# Mutations in a minibinder against a PIN domain-containing protein

The target is a PIN domain-containing protein from Cyclobacteriaceae.

Target sequence: MRGVLFDTSIWIEYFKANPDYFPACQRFLEERSVWTLDIIFGELVQGAKGKRELEILDIVYQNTPKIKDSNLGYHAGLFSQKYQLINHGIGLIDSVIILACLENRLQLWSLDKKINRFLEESFSIYVFDPKGSQPLRSF

Starting binder: MSDRTYRLVQVVVGALILAANGKAPSPETLRRKAEAFSEHLGMPLEEFERRLVEAYERLVAER

Co-folded model of the target and the binder:
Amino acid sequence: MRGVLFDTSIWIEYFKANPDYFPACQRFLEERSVWTLDIIFGELVQGAKGKRELEILDIVYQNTPKIKDSNLGYHAGLFSQKYQLINHGIGLIDSVIILACLENRLQLWSLDKKINRFLEESFSIYVFDPKGSQPLRSF
Amino acid sequence: MSDRTYRLVQVVVGALILAANGKAPSPETLRRKAEAFSEHLGMPLEEFERRLVEAYERLVAER
């Protein structure tokens, strides 16, 4: 595996400095293991409540490695149709996120039970387990 | 971007996020990160500590 992608739910917990998630998120970010997508940060920006939050989001966005996603929308639709992701309660944006991980050898870290259930059933090696990863004790 | 520069950016970003939530890195946590950073990425300990303090102070001043 090339690294991990944080879905929108994990990023939200990181930005809240939630002690259950923040230390692990911070370690993987510092290890250069975290990749993202434009559409994930689009969701984060859409939910921002003010200029300070937008400024922090922009800093993080500019400094996080990004997967190219210019052609993922159509192909995620094809992927969703093939695996009937609508029947799993998985929308098109989440289908883009899943497909991006599969095509780029990234594990997905998500709090969404529907996403995790689908991956465990069909693509189990792509399910990220933060407790199974050994953190660096130092840089 | 070099690993050194990338890791420094992420440490600063983490400090900014803690500060935005009314938190500060503990002095012990800062020291451990500074030592690891100096040994692994070649950044002097004093420079690393200075940059973290400056980032934190700017975020607190913007509250």
């Amino acid at each position: 595996m090339r690294g991990v992608l944080f879905d929108t739910s994990i990023w939200i917990e990181y930005f809240k400095a939630n002690p259950d998630y923040f230390p692990a998120c911070q370690r993987f970010l510092e290890e250069r293991s975290v990749w993202t997508l434009d559409i994930i940060f689009g969701e984060l920006v859409q939910g921002a409540k003010g200029k300070r939050e937008l400024e922090i989001l922009d800093i993080v966005y500019q400094n996080t490695p990004k997967i190219k996603d210019s052609n993922l929308g159509y192909h995620a639709g094809l992927f969703s149709q093939k695996y009937q992701l609508i029947n799993h309660g998985i929308g098109l944006i989440d289908s883009v996120i899943i497909l991006a991980c599969l095509e780029n050898r990234l594990q997905l870290w998500s709090l969404d039970k529907k996403i995790n259930r689908f991956l465990e059933e069909s693509f189990s090696i792509y399910v990220f387990d933060p407790k199974g990863s050994q953190p660096l004790r130092s840089f | 971007m070099s690993d050194r520069t990338y890791r420094l950016v992420q440490v600063v970003v983490g400090a900014l996020i803690l500060a935005a939530n009314g938190k500060a890195p503990s002095p012990e946590t800062l020291r451990r990160k500074a030592e690891a950073f100096s040994e692994h990425l070649g950044m002097p300990l004093e420079e690393f500590e200075r940059r973290l303090v400056e980032a934190y102070e700017r975020l607190v001043a913007e509250r």

All structures and effects on binding described here are computational predictions, not measurements.

## L45P

In the starting design, L45P seems inconsequential for predicted binding. Neither leucine nor proline at this helix 3 position keeps contact with the target, although binder R7 stops packing against target E30. The starting sequence remains the working design.

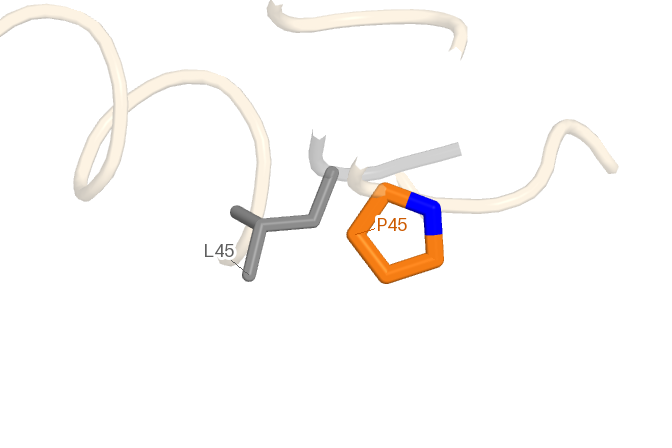
L45P, with the old side chain gray and the new one orange; target residues, blue in other close-ups, are too distant to appear. These views use one predicted model apiece and draw its polar contacts as dashes; the discussion ignores those that don't recur across predictions.

## I17V

Relative to the working design, I17V makes the modelled interaction neither stronger nor weaker. On helix 1, valine meets the same aromatic cluster as isoleucine, target Y14, F15 and F22, suggesting that the extra methyl group is dispensable. The mutation is not kept.

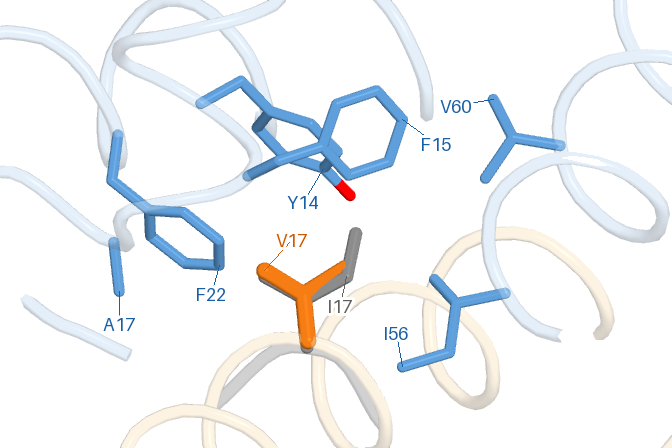
I17V beside target Y14, F15 and F22.

## V13I

If the binder takes on V13I, its engagement with the target is predicted to be enhanced. The helix 1 valine only grazes target Y14, I59 and V60, whereas isoleucine rests against I59 and N63, plausibly closing a small gap. This mutant becomes the working design.

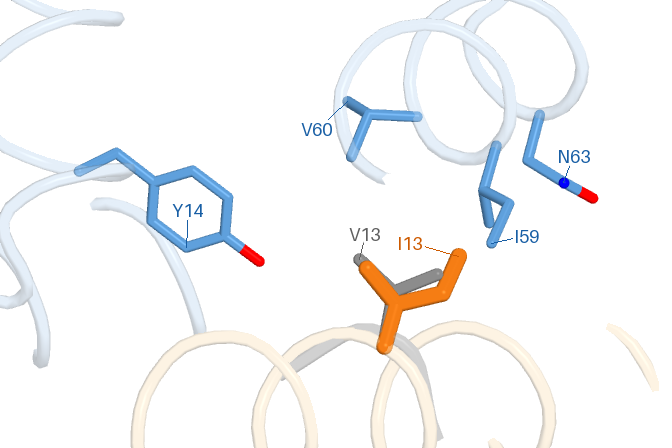
V13I with target Y14, I59, V60 and N63.

## I17V/A24P

After I17V/A24P, the binder is expected to lose affinity. It docks differently, with residue 17 leaving the aromatic cluster for target E30. Loop residue 24 makes no steady contact in either form. Proline may constrain the loop, but its effect is not isolated. Both mutations are dropped.

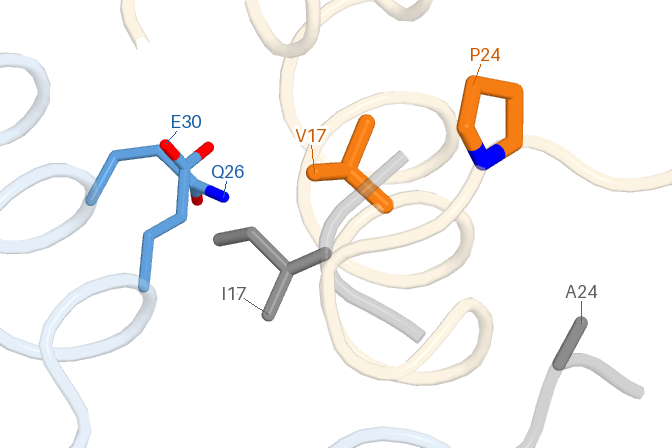
I17V/A24P near target Q26 and E30, with the old binder laid onto the new pose.

## D3I/V11R/G14Y/I17L

D3I/V11R/G14Y/I17L appears highly unfavorable to predicted binding and is discarded. No reliable docking emerges, so only the old helix 1 contacts offer clues. Isoleucine cannot replace the salt bridge from binder D3 to target R32, and tyrosine may not fit where binder G14 skims target Y14, F22 and Q26.

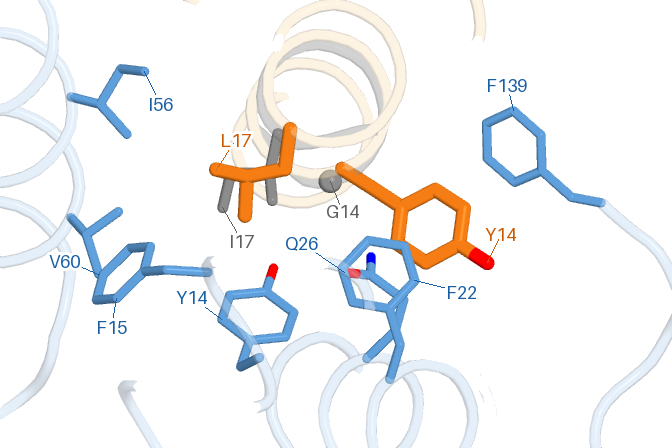
I17L and G14Y with target Y14, F15, F22 and Q26.

## V9S/I13L/L18G/K23R

Compared with the working design, V9S/I13L/L18G/K23R weakens the computed interaction. On helix 1, S9 and G18 give up packing against target N63 and F22, respectively, and L13 keeps target I59 but loses N63. Binder loop residue R23 settles against target A17, apparently too little to offset the lost nonpolar surface. The mutant is set aside.

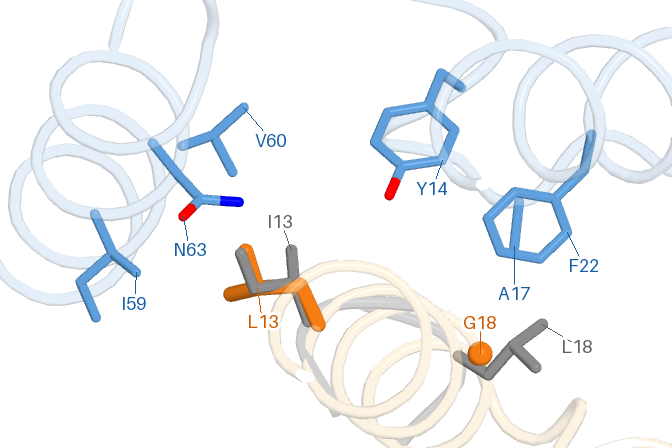
I13L and L18G with target A17, F22, I59 and N63.

## Q10R/L18Y

With Q10R/L18Y, engagement is expected to be impaired. Binder Q10 lies against target L29 and E30 and hydrogen-bonds to the backbone of N63; arginine instead meets target F22 in a shifted pose. Binder residue 18 leaves F22 for target L29, R32, V60 and N63, hydrogen-bonding to T64 and the N63 backbone. These contacts apparently do not make up for the original arrangement, and the pair is dropped.

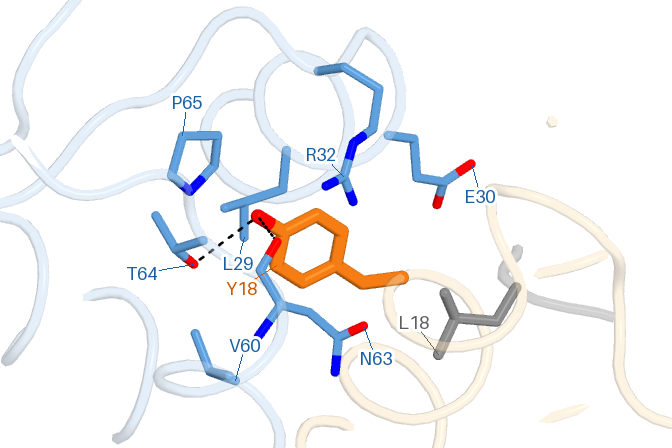
L18Y near target L29, R32, N63 and T64, with the old binder laid onto the new pose.

## I17A/L18W

Following I17A/L18W, the binder shows a large loss in predicted affinity. Its placement becomes uncertain. Both original side chains cover the target's aromatic cluster; alanine may leave a hollow there, while tryptophan may crowd target F22. Neither mutation is retained.

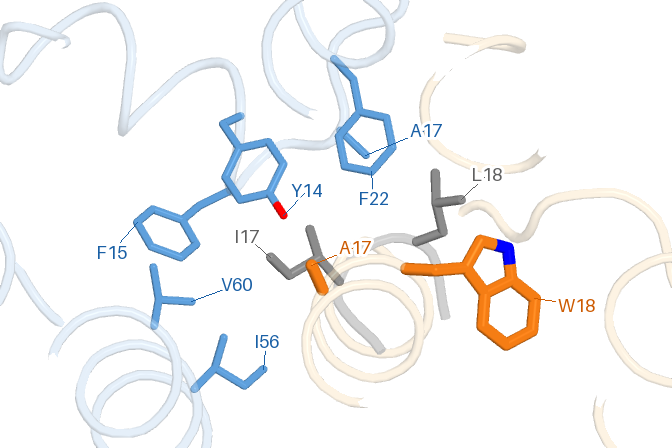
I17A/L18W laid onto the earlier pose, with target Y14, F15 and F22.

## G14S/L59F

In the working design, G14S/L59F seems unfavorable to modelled binding. Binder S14 packs against target F22 and Q26 and hydrogen-bonds to Q26, but binder Q10 loses its hydrogen bonds to target Q26 and N63. Even a small side chain may therefore unseat helix 1. Binder residue 59, on helix 3, has no steady contact either way, though it could contribute. The pair is rejected.

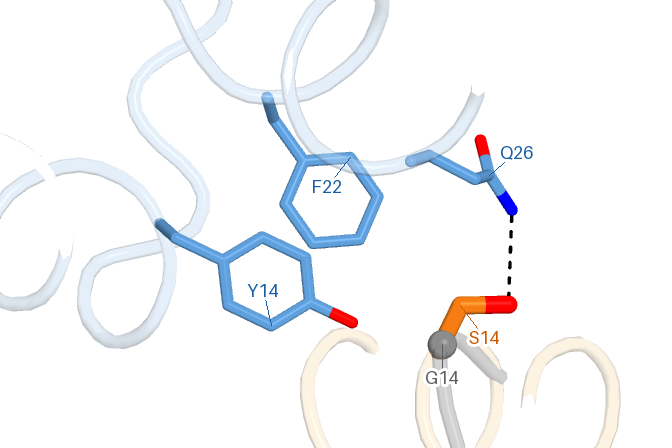
G14S beside target Y14, F22 and Q26.

## V11I

V11I leaves the predicted interaction about as strong as that of the working design. Both side chains lie against target E30 from helix 1, and the added methyl group finds no new partner. The working design is unchanged.

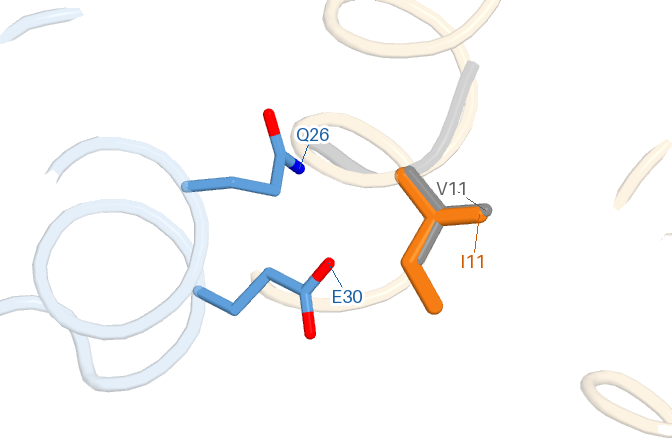
V11I beside target Q26 and E30.

## L16I/I17V/H40R/A55I

If the binder acquires L16I/I17V/H40R/A55I, its predicted engagement is greatly enhanced. On helix 1, I16 gains a hydrophobic contact with target I56, while V17 retains the aromatic cluster. R40 on helix 2 brushes target F139, and residue 55 on helix 3 still has no steady partner. These modest changes do not fully explain the gain, and no single mutation can be credited. All four enter the working design.

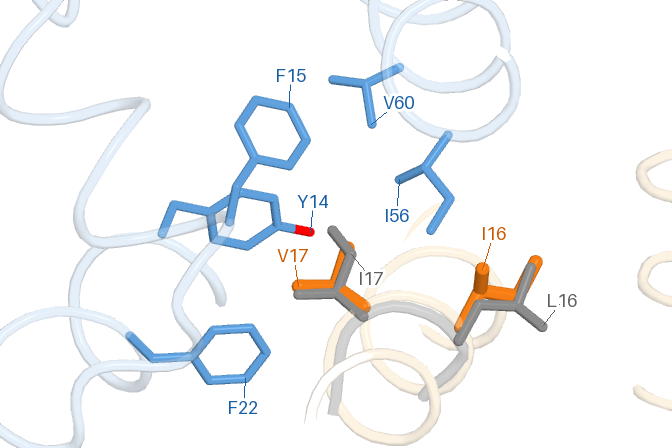
I17V and L16I with target Y14, F15, F22 and I56.

## M1R/Y6D/G14L/R63M

After M1R/Y6D/G14L/R63M, computed affinity falls steeply. The mutant has no dependable pose and is discarded. Beforehand, binder M1 and Y6 contact target R32, Y6 hydrogen-bonds to the target N63 backbone, and binder R63 forms a salt bridge with target D58. Losing the ring and the charge pair, or adding bulk at binder position 14, could each be costly.

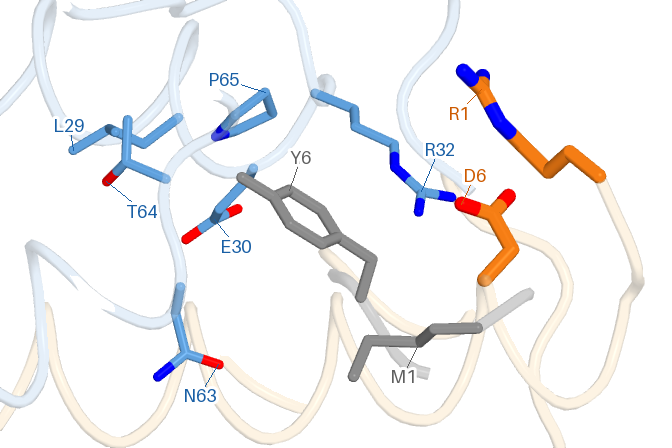
Y6D and M1R laid onto the earlier pose, with target R32, N63 and P65.

## V11I/I13V

V11I/I13V appears favorable to predicted binding and is carried forward. Binder I11 stays on target E30, while V13 keeps target I59 and trades N63 for the nonpolar V60. Binder Y6 gains target P65, although binder I16 and L59 lose their packing. Because V11I was neutral earlier and I13V reverses a previous gain, the preferred size at these positions probably depends on the surrounding sequence.

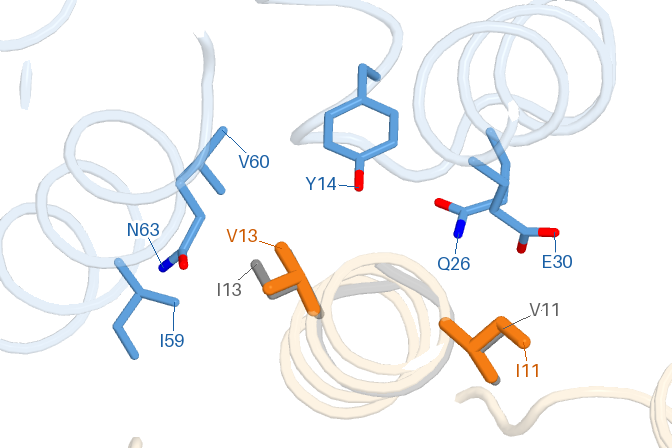
I13V and V11I with target E30, I59, V60 and N63.

## M1Q/S2Q/L18D/F37R

Relative to the working design, M1Q/S2Q/L18D/F37R makes the modelled interaction much weaker. Binder residue 1 loses its backbone hydrogen bond to target R32, which residue 2 still only grazes. Binder D18 puts a charge against the target F22 ring, probably a poor match. On helix 2, residue 37 trades target F139 for a salt bridge with E30, while binder K33 loses its own bridge there. None is kept.

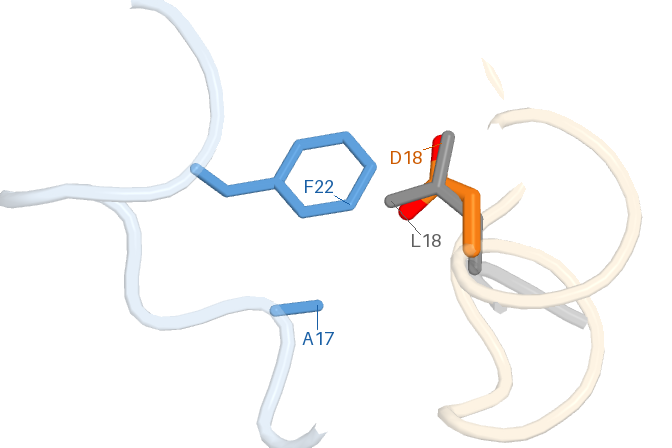
L18D beside target A17 and F22.

## A34I

With A34I, engagement is predicted to be severely impaired. This helix 2 position has no steady target contact before or after, yet binder R7 and L41 lose target F139, and binder K33 loses its salt bridge to target E30. The branched side chain may disturb the binder's own packing and displace these residues. Alanine stays.

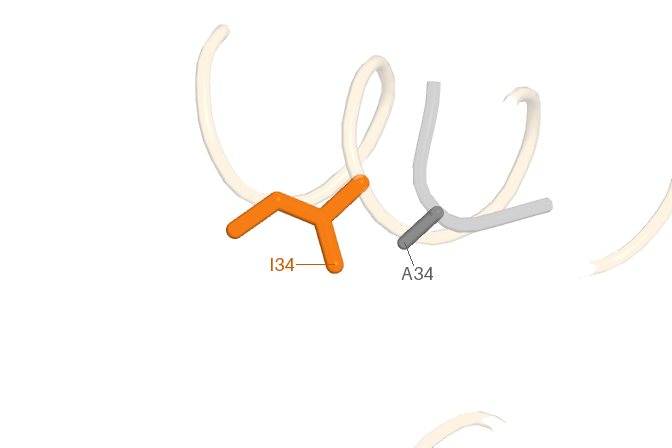
A34I, with the old binder laid onto the new pose and no target residue near enough to draw.

## S2W/R7Y/V17A/A36L

After S2W/R7Y/V17A/A36L, a large loss in affinity is expected. Binder A17 reaches only target F15 within the aromatic cluster, and binder W2 finds no steady partner. Binder residues 7 and 36 both leave target F139, with the tyrosine moving to target E30 and R32. Poorer coverage of both aromatic sites may explain the loss. The mutant is dropped.

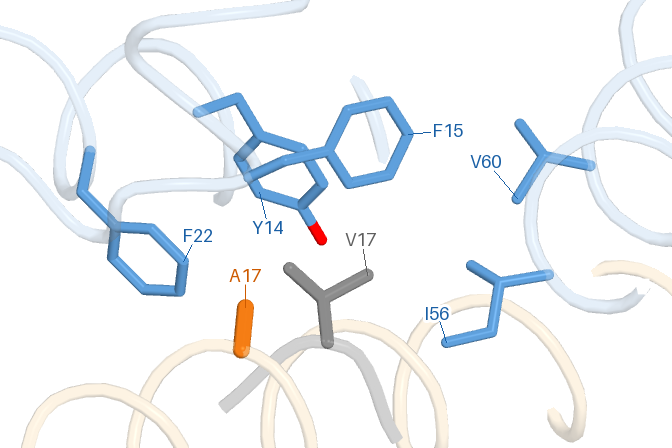
V17A with target Y14, F15 and F22.

## M1V/Y6W/R7H/V9H

M1V/Y6W/R7H/V9H seems strongly unfavorable to computed binding and is not adopted. Binder W6 spreads over target R32, N63, T64 and P65 but lacks tyrosine's hydrogen bond to the N63 backbone; binder residue 1 also loses its bond to R32. Binder H7 adds a hydrogen bond to the target E30 backbone, and H9 stays on target N63. With contacts both gained and lost, the cause is unclear.

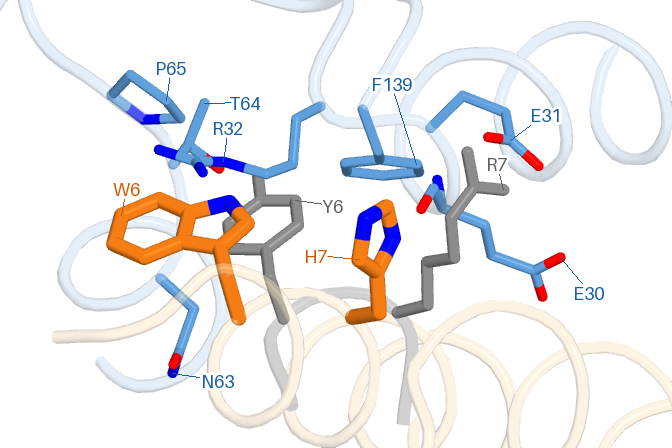
Y6W and R7H with target E30, R32, N63, P65 and F139.

## What the target wants from a binder

The best design carries V11I/L16I/I17V/H40R/A55I and is predicted to bind far better than the start, with a confidently modelled interface.

Final binder: MSDRTYRLVQIVVGAIVLAANGKAPSPETLRRKAEAFSERLGMPLEEFERRLVEIYERLVAER

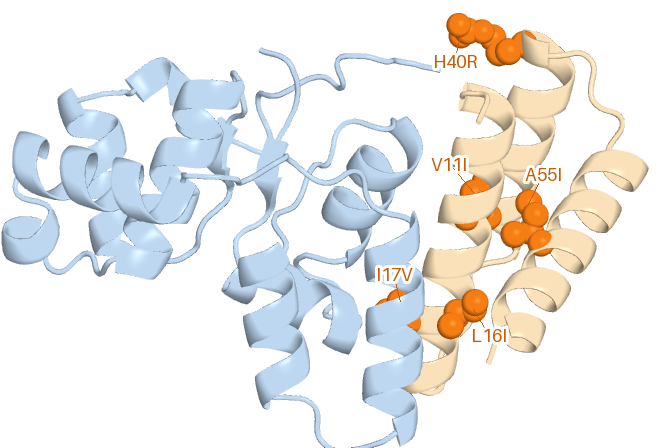
The final complex, with the target pale blue, the binder pale orange and side chains that differ from the start as orange spheres.

The predictions favor a closely fitted, largely aliphatic helix 1: valine or isoleucine at 17 against target Y14, F15 and F22, leucine at 18 against F22, and valine or isoleucine at 13, depending on context, against target I59. Binder Y6, Q10 and N21 add hydrogen bonds to the target backbone. Binder D3 pairs with target R32 and R137, binder K33 with target E30, and binder R63 with target D58. Binder R7, A36, F37, R40 and L41 surround target F139.

The predictions disfavor isoleucine in place of binder A34, even though neither makes steady target contact. They also argue against replacing binder G14, Y6 or Q10, shrinking position 17 to alanine, or exchanging L18 for glycine, aspartate or a large aromatic residue, although these cautions rest on mutants with several changes at once.